# Editing a minibinder against an Okeania DUF4926 protein

The target, a DUF4926 domain-containing protein from unclassified Okeania: MMSFQVNDYVMLIEYQWIGKICRIIKHSNQKGTRFEYVLSSIYDNKPFVYSREEELMPVSDDSL

The starting 94-residue minibinder: DARALFRALGAAADRLARERPDSPARIRRLIRRARRFAQQRLKMYDAVVRRALRAEEEDDDEDEVESKSQIVAAGYDESMEDGRRLLREIRALL

Co-folded model of the target and the binder:
Amino acid sequence: MMSFQVNDYVMLIEYQWIGKICRIIKHSNQKGTRFEYVLSSIYDNKPFVYSREEELMPVSDDSL
Amino acid sequence: DARALFRALGAAADRLARERPDSPARIRRLIRRARRFAQQRLKMYDAVVRRALRAEEEDDDEDEVESKSQIVAAGYDESMEDGRRLLREIRALL
Repeated sequence: MMSFQVNDYVMLIEYQWIGKICRIIKHSNQKGTRFEYVLSSIYDNKPFVYSREEELMPVSDDSL
Repeated sequence: DARALFRALGAAADRLARERPDSPARIRRLIRRARRFAQQRLKMYDAVVRRALRAEEEDDDEDEVESKSQIVAAGYDESMEDGRRLLREIRALL
């Protein structure tokens, strides 16, 4: 089950850094399915970090 | 070294701001862009490195590690190229 979608704004909590999800990577193996998220900078839209779901929290448009 | 480039870009932008406080709006926007670009990349450098190391240690599927590493590496290479371009632009105005 995906918790986030492409174009969602999220905070990478450990760094208090806000990015935008630009790609979702699905991992499937014998133990099940999990997702990782590629985040881009909101200033130039270039991807440069990925994260697991538990590392993120949603950011509302009002916080931007 | 990526960190060195981003530090140099930030320093050059700061120097330009000090030496030309009355710059036109176009140049002031360039300075803000360069500062923001450098600050974002420096702040997140540790996160990028740690995720790359974590992926090599935790993922069993070598293809998955390679795929996401390639996505991030391509974005990082583009960032380095953009950073070099911005640095050249700033230095030409000093």

The site centres on the target's aromatic residues Y15, W17, F48 and Y50, bordered by its charged E14, E36, K46, R52 and E55. The binder meets it mainly with helices 3 and 4 and neighbouring loops. All structures and effects on binding here are computed, not measured. Each mutant edits the current lead, initially the starting binder.

## K43P and G75N

Q: What would you expect K43P with G75N to do to binding?

A: Probably weaken it. Binder loop residue K43 only grazes target Y15, Q16 and W17, and helix 4's G75 grazes target P47. The mutant cannot be placed reliably, so contacts leave the loss unexplained.

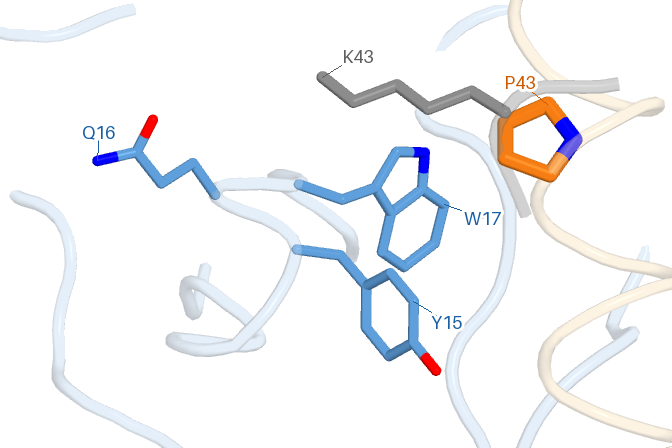
K43P overlaid on the earlier pose, with the old side chain gray, the new orange, and target Y15, Q16 and W17 blue. These views use one predicted model apiece and draw its polar contacts as dashes; the discussion ignores those that don't recur across predictions.

## K68A and E78F

Q: Is K68A with E78F harmful or helpful?

A: Very harmful, predictions suggest. On binder helix 4, K68 forms a salt bridge with target E36 and rests against target Y50, while E78 meets target K46. Removing both complementary charges may explain the loss.

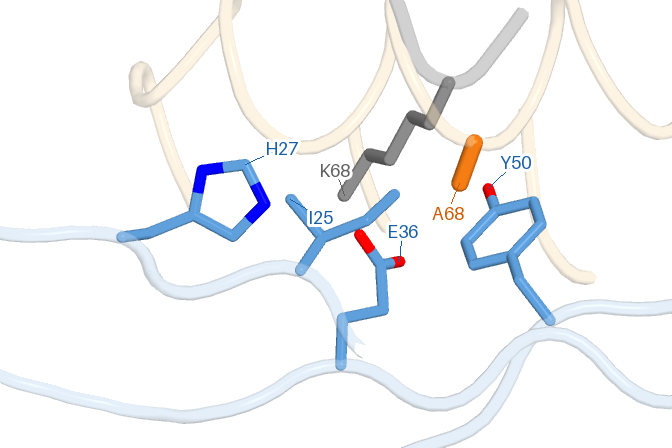
K68A near target E36 and Y50.

## R50F, G75R and E78Q

Q: True or false: the R50F, G75R, E78Q mutant and the current lead bind about equally.

A: False; predicted binding is far worse. Phenylalanine cannot keep helix 3's salt bridge from R50 to target E14. The other edits make helix 4 more positive near target K46, possibly repelling it.

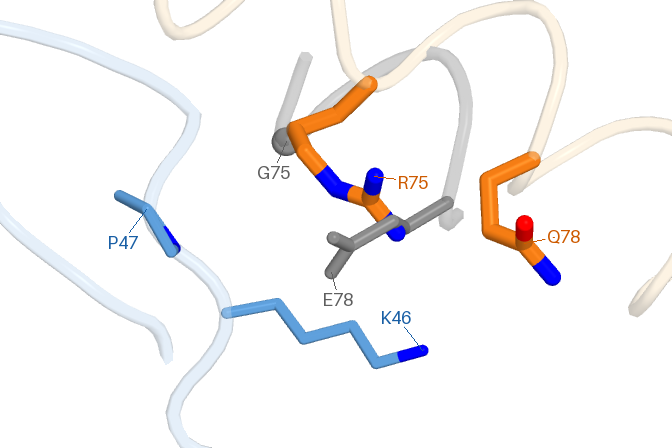
G75R and E78Q overlaid on the earlier pose, near target K46 and P47.

## A47V, R54W and V72E

Q: What is the net effect of A47V, R54W and V72E?

A: A large predicted loss. Binder A47 touches target Y15, binder R54 pairs with target E55, and binder V72 covers target F48, V49 and Y50. Burying glutamate there is plausibly costly, though no edit is isolated.

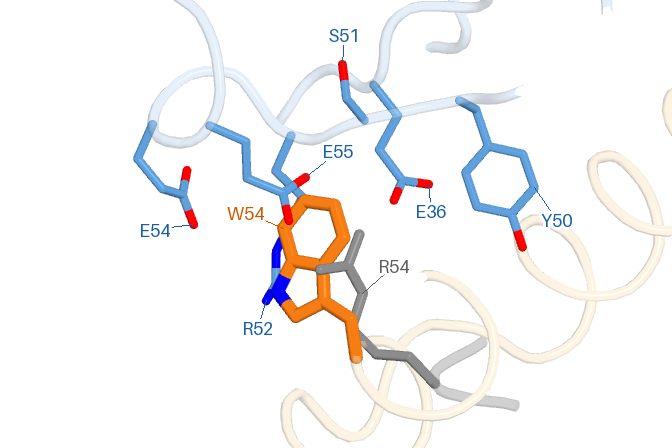
R54W overlaid on the earlier pose, near target R52 and E55.

## D46W and V72L

Q: Could you check whether D46W with V72L makes a better binder?

A: It is predicted to be poorer. Helix 3 gives up the aspartate that hydrogen-bonds to target Y15. Leucine keeps binder position 72 hydrophobic but may crowd the target strand.

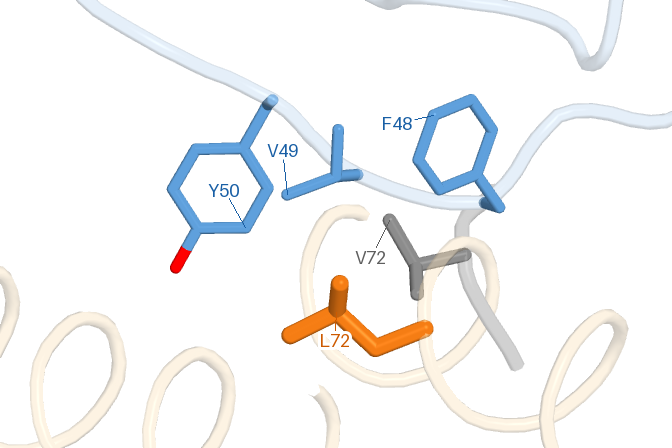
V72L beside target F48, V49 and Y50.

## R36Q, A47S and A52L

Q: Plainly, do R36Q, A47S and A52L help or harm?

A: They harm predicted binding. Helix 2's R36 leans on target Y43, while helix 3's A47 meets target Y15 and its A52 skims target Y50. Polar serine or bulkier leucine may suit those rings poorly.

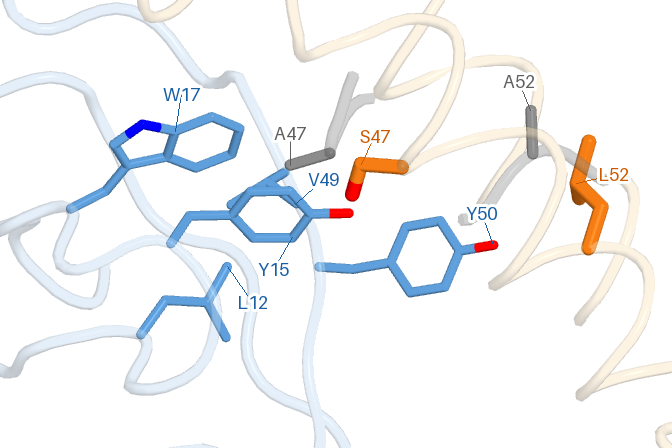
A47S and A52L near target Y15 and Y50.

## R36Y, A47V and K68Y

Q: How would you expect R36Y, A47V and K68Y to affect binding?

A: They probably weaken it. Tyrosine cannot reproduce binder K68's salt bridge to target E36. Without a dependable pose, the other edits' effects beside target Y43 and Y15 remain unclear.

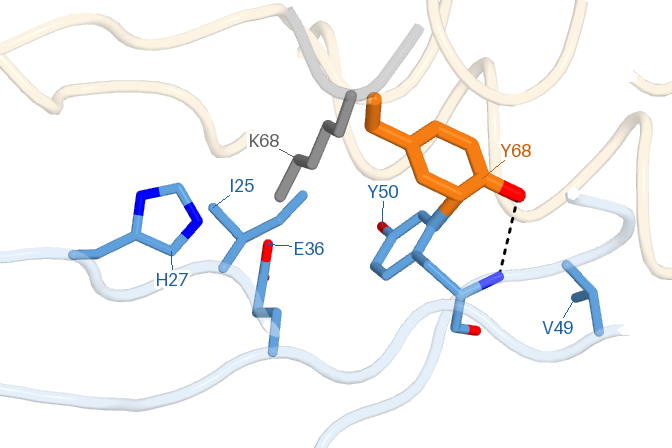
K68Y near target E36 and Y50.

## R54W and E64P

Q: Are R54W and E64P together harmful or helpful?

A: Harmful, as modelled. The binder loses the loop charge that pairs with target E55 and the glutamate that hydrogen-bonds to target H27. Proline may also disturb helix 4.

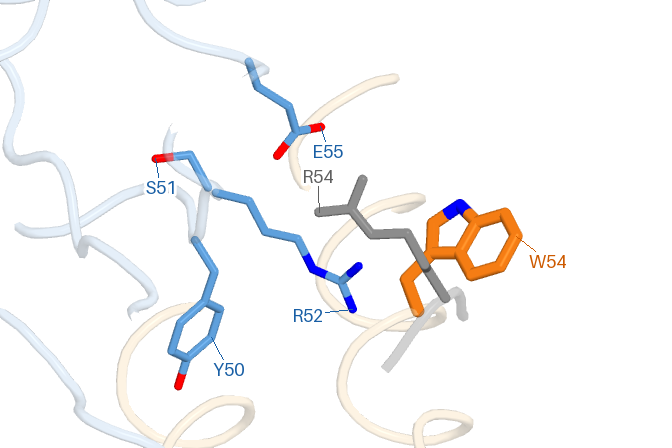
R54W beside target R52 and E55.

## Q40R and R51D

Q: True or false: Q40R with R51D leaves binding about the same.

A: False; computed binding is much weaker. Binder loop residue Q40 hydrogen-bonds to target W17, and helix 3's R51 engages target Y50 and E55. Aspartate probably turns attraction to that glutamate into repulsion.

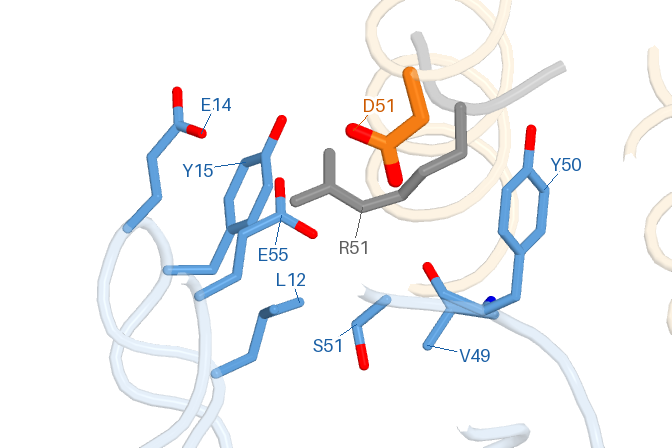
R51D near target E14, Y50 and E55.

## K43P, M44P and G75N

Q: What is the net effect of K43P, M44P and G75N?

A: A large predicted gain, making this the current lead. Binder P43 nestles against target W17, F48 and V49, where lysine made little contact. Binder P44 keeps only target Y15, whereas methionine also reached target W17 and F48. Binder L42 now meets target F48, and binder N75 contacts target K46 and F48 while hydrogen-bonding to target P47's backbone.

The first mutant lacked only M44P, so that edit makes the difference in this combination. Adjacent prolines may stiffen the loop into a shape that fits the aromatic patch.

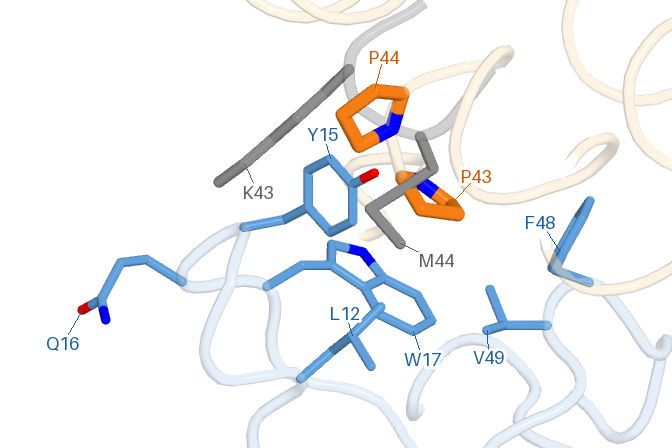
M44P and K43P near target Y15, W17 and F48.

## L42A and R51A

Q: Could you check whether L42A with R51A beats the current lead?

A: No, it is predicted to bind far more poorly. Binder L42's packing against target F48 disappears, as do binder R51's salt bridges to target E14 and E55. Short, uncharged alanines replace neither.

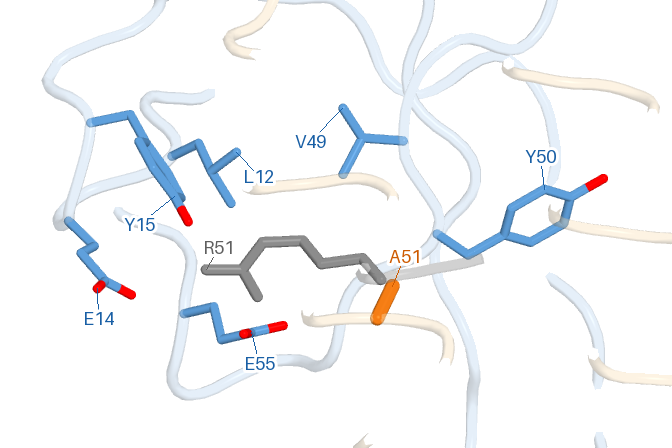
R51A near target E14, Y50 and E55.

## L42A and V48L

Q: Simply put, does L42A with V48L help or harm?

A: It greatly harms modelled binding. Helix 3's new L48 sits more fully against target F48 and V49, but binder positions 42 and 43 both lose target F48. Extra helix bulk apparently cannot replace the loop's fit.

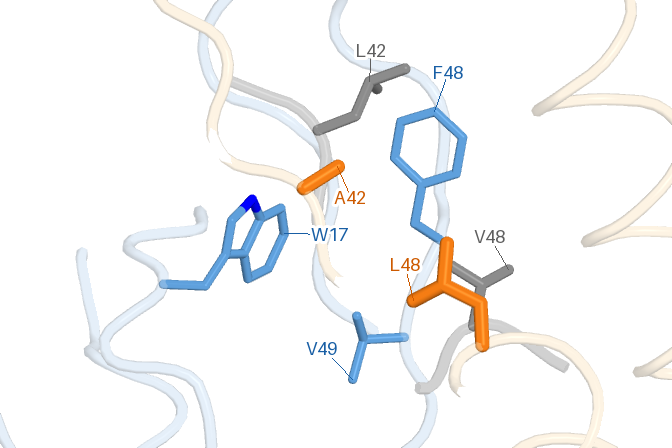
V48L and L42A near target W17, F48 and V49.

## Q40N and N75D

Q: What should Q40N with N75D do to binding, if anything?

A: Probably weaken it sharply. Binder N40 retains target Y43 and hydrogen-bonds to target S41, but binder D75 loses asparagine's packing and its bond to target P47. Aspartate's side chain cannot donate to a backbone carbonyl, a plausible cause.

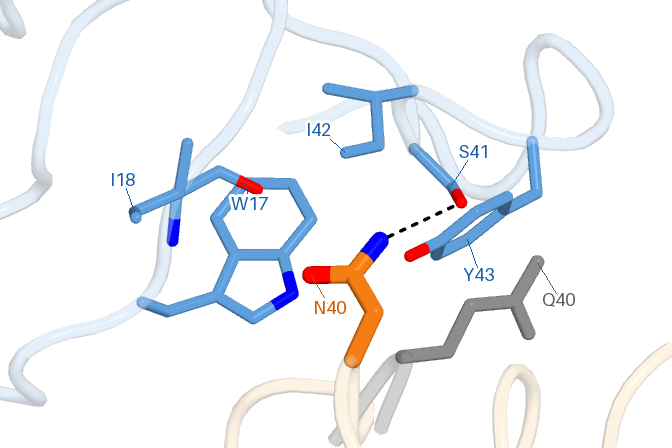
Q40N near target S41 and Y43, with the old binder overlaid on the new pose.

## P43I and R51W

Q: Is P43I with R51W harmful or helpful?

A: Very harmful, by prediction. Binder I43 keeps target W17 but loses target F48 and V49. Binder W51 contacts target Y50 and hydrogen-bonds to target E36, seemingly a poor exchange for salt bridges to target E14 and E55.

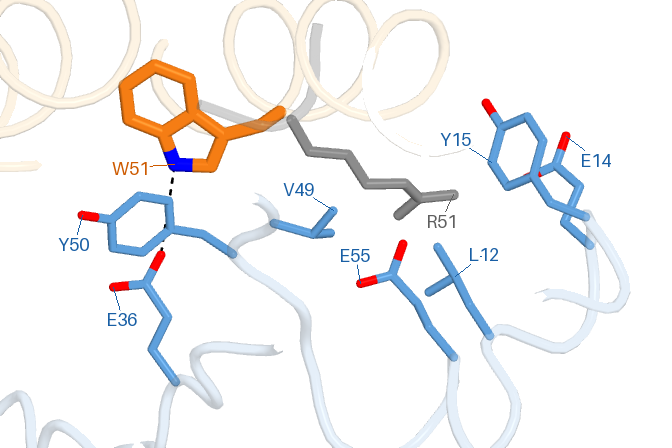
R51W among target E14, E36, Y50 and E55.

## V48A and D59K

Q: True or false: the V48A, D59K mutant binds about as well as the current lead.

A: False; it is expected to bind far worse. Binder position 48 only brushes target F48 and V49 either way, and the loop edit D59K removes a like charge near target E36. Those contacts don't explain the loss, but the pose shifts and binder L42 leaves target F48.

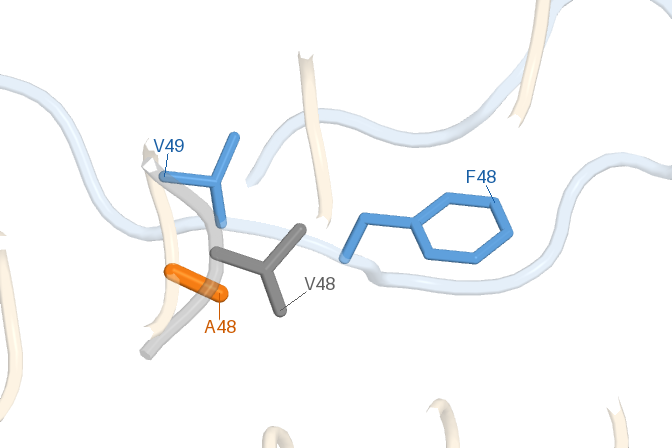
V48A beside target F48 and V49.

## P43A and K68I

Q: On balance, what do P43A and K68I do to binding?

A: They bring a large computed loss, and no reliable pose emerges. The binder gives up a proline lying against target W17, F48 and V49, and the lysine paired with target E36. Either could matter.

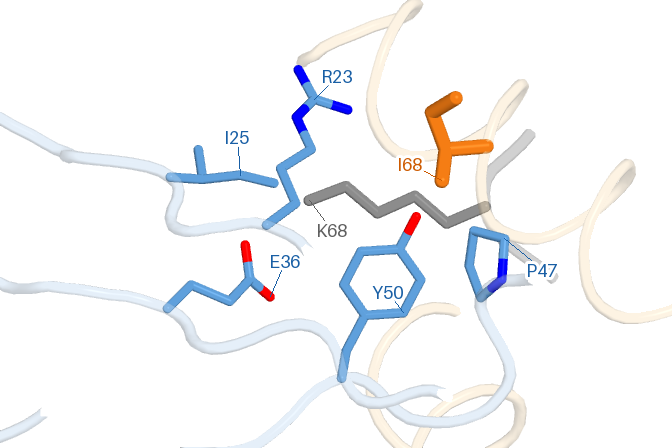
K68I overlaid on the earlier pose, near target E36 and Y50.

## Q40N and V65R

Q: Could you check whether Q40N with V65R makes a better binder?

A: Yes, it is predicted to bind better and becomes the current lead. Binder position 40 trades target S41 and Y43 for packing and a backbone hydrogen bond at target I18. Binder R51 gains a bond to target Y50's backbone. Helix 4's position 65 has no lasting target contact before or after. Q40N also appeared in a losing mutant, so credit stays with the pair.

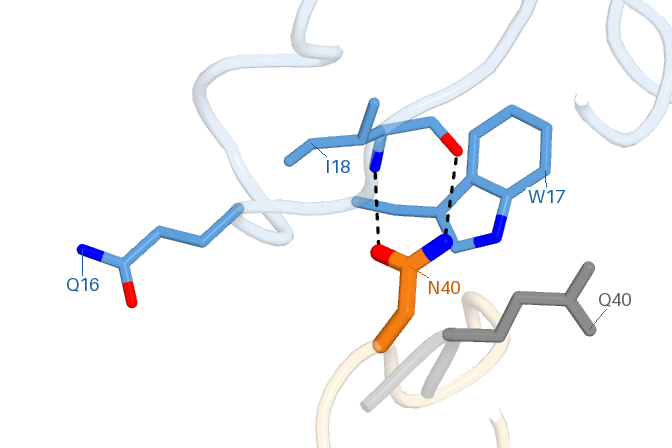
Q40N near target W17 and I18, with the old binder overlaid on the new pose.

## R54Y and E78K

Q: Plainly, does R54Y with E78K help or harm?

A: It severely harms predicted binding. Binder Y54 hydrogen-bonds to target R34, but the edited positions lose their salt bridges to target E55 and K46. The pose shifts, and binder N40 leaves target I18.

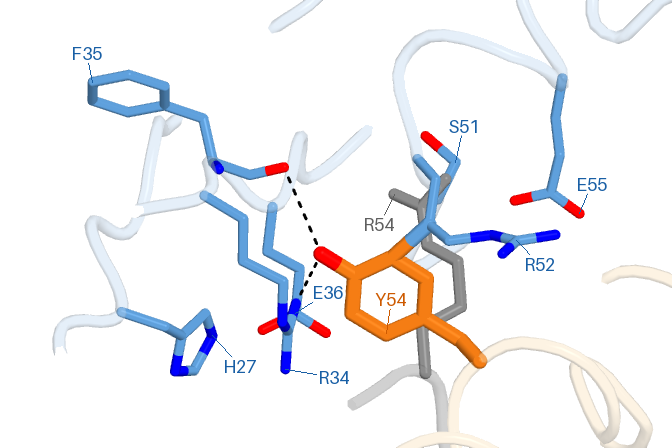
R54Y near target R34, R52 and E55, with the old binder overlaid on the new pose.

## What this target wants

The best design by prediction carries Q40N, K43P, M44P, V65R and G75N: DARALFRALGAAADRLARERPDSPARIRRLIRRARRFAQNRLPPYDAVVRRALRAEEEDDDEDERESKSQIVAANYDESMEDGRRLLREIRALL

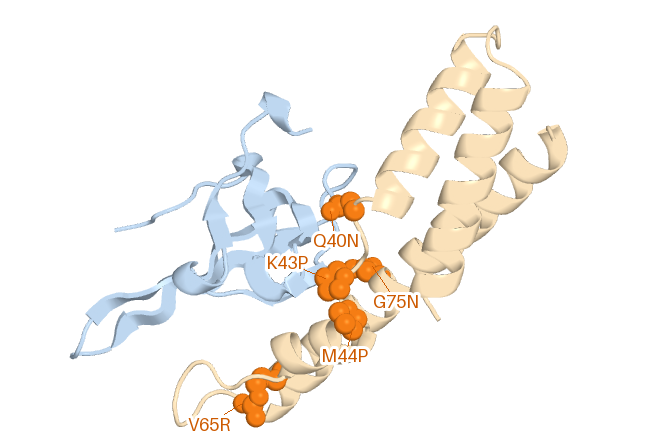
The final complex, with the target pale blue, the binder pale orange and the edited side chains as orange spheres.

This design has a confidently modelled interface and is predicted to bind far better than the start. The predictions favor a hydrophobic, probably stiff binder loop, L42, P43 and P44, over target Y15, W17 and F48. The binder's compact A47, V48, A52 and V72 extend that nonpolar cover to target Y50, and its neutral amides N40 and N75 hydrogen-bond to the target backbone at I18 and P47.

Around this core, they favor complementary charges: binder R51 for target E14 and E55, binder R54 for target E55, binder K68 for target E36, and binder E78 for target K46. They disfavor removing or reversing those charges, shortening binder L42, replacing binder P43, and putting acids at binder positions 72 or 75. Because the edits come in groups, these preferences for single positions remain inferences.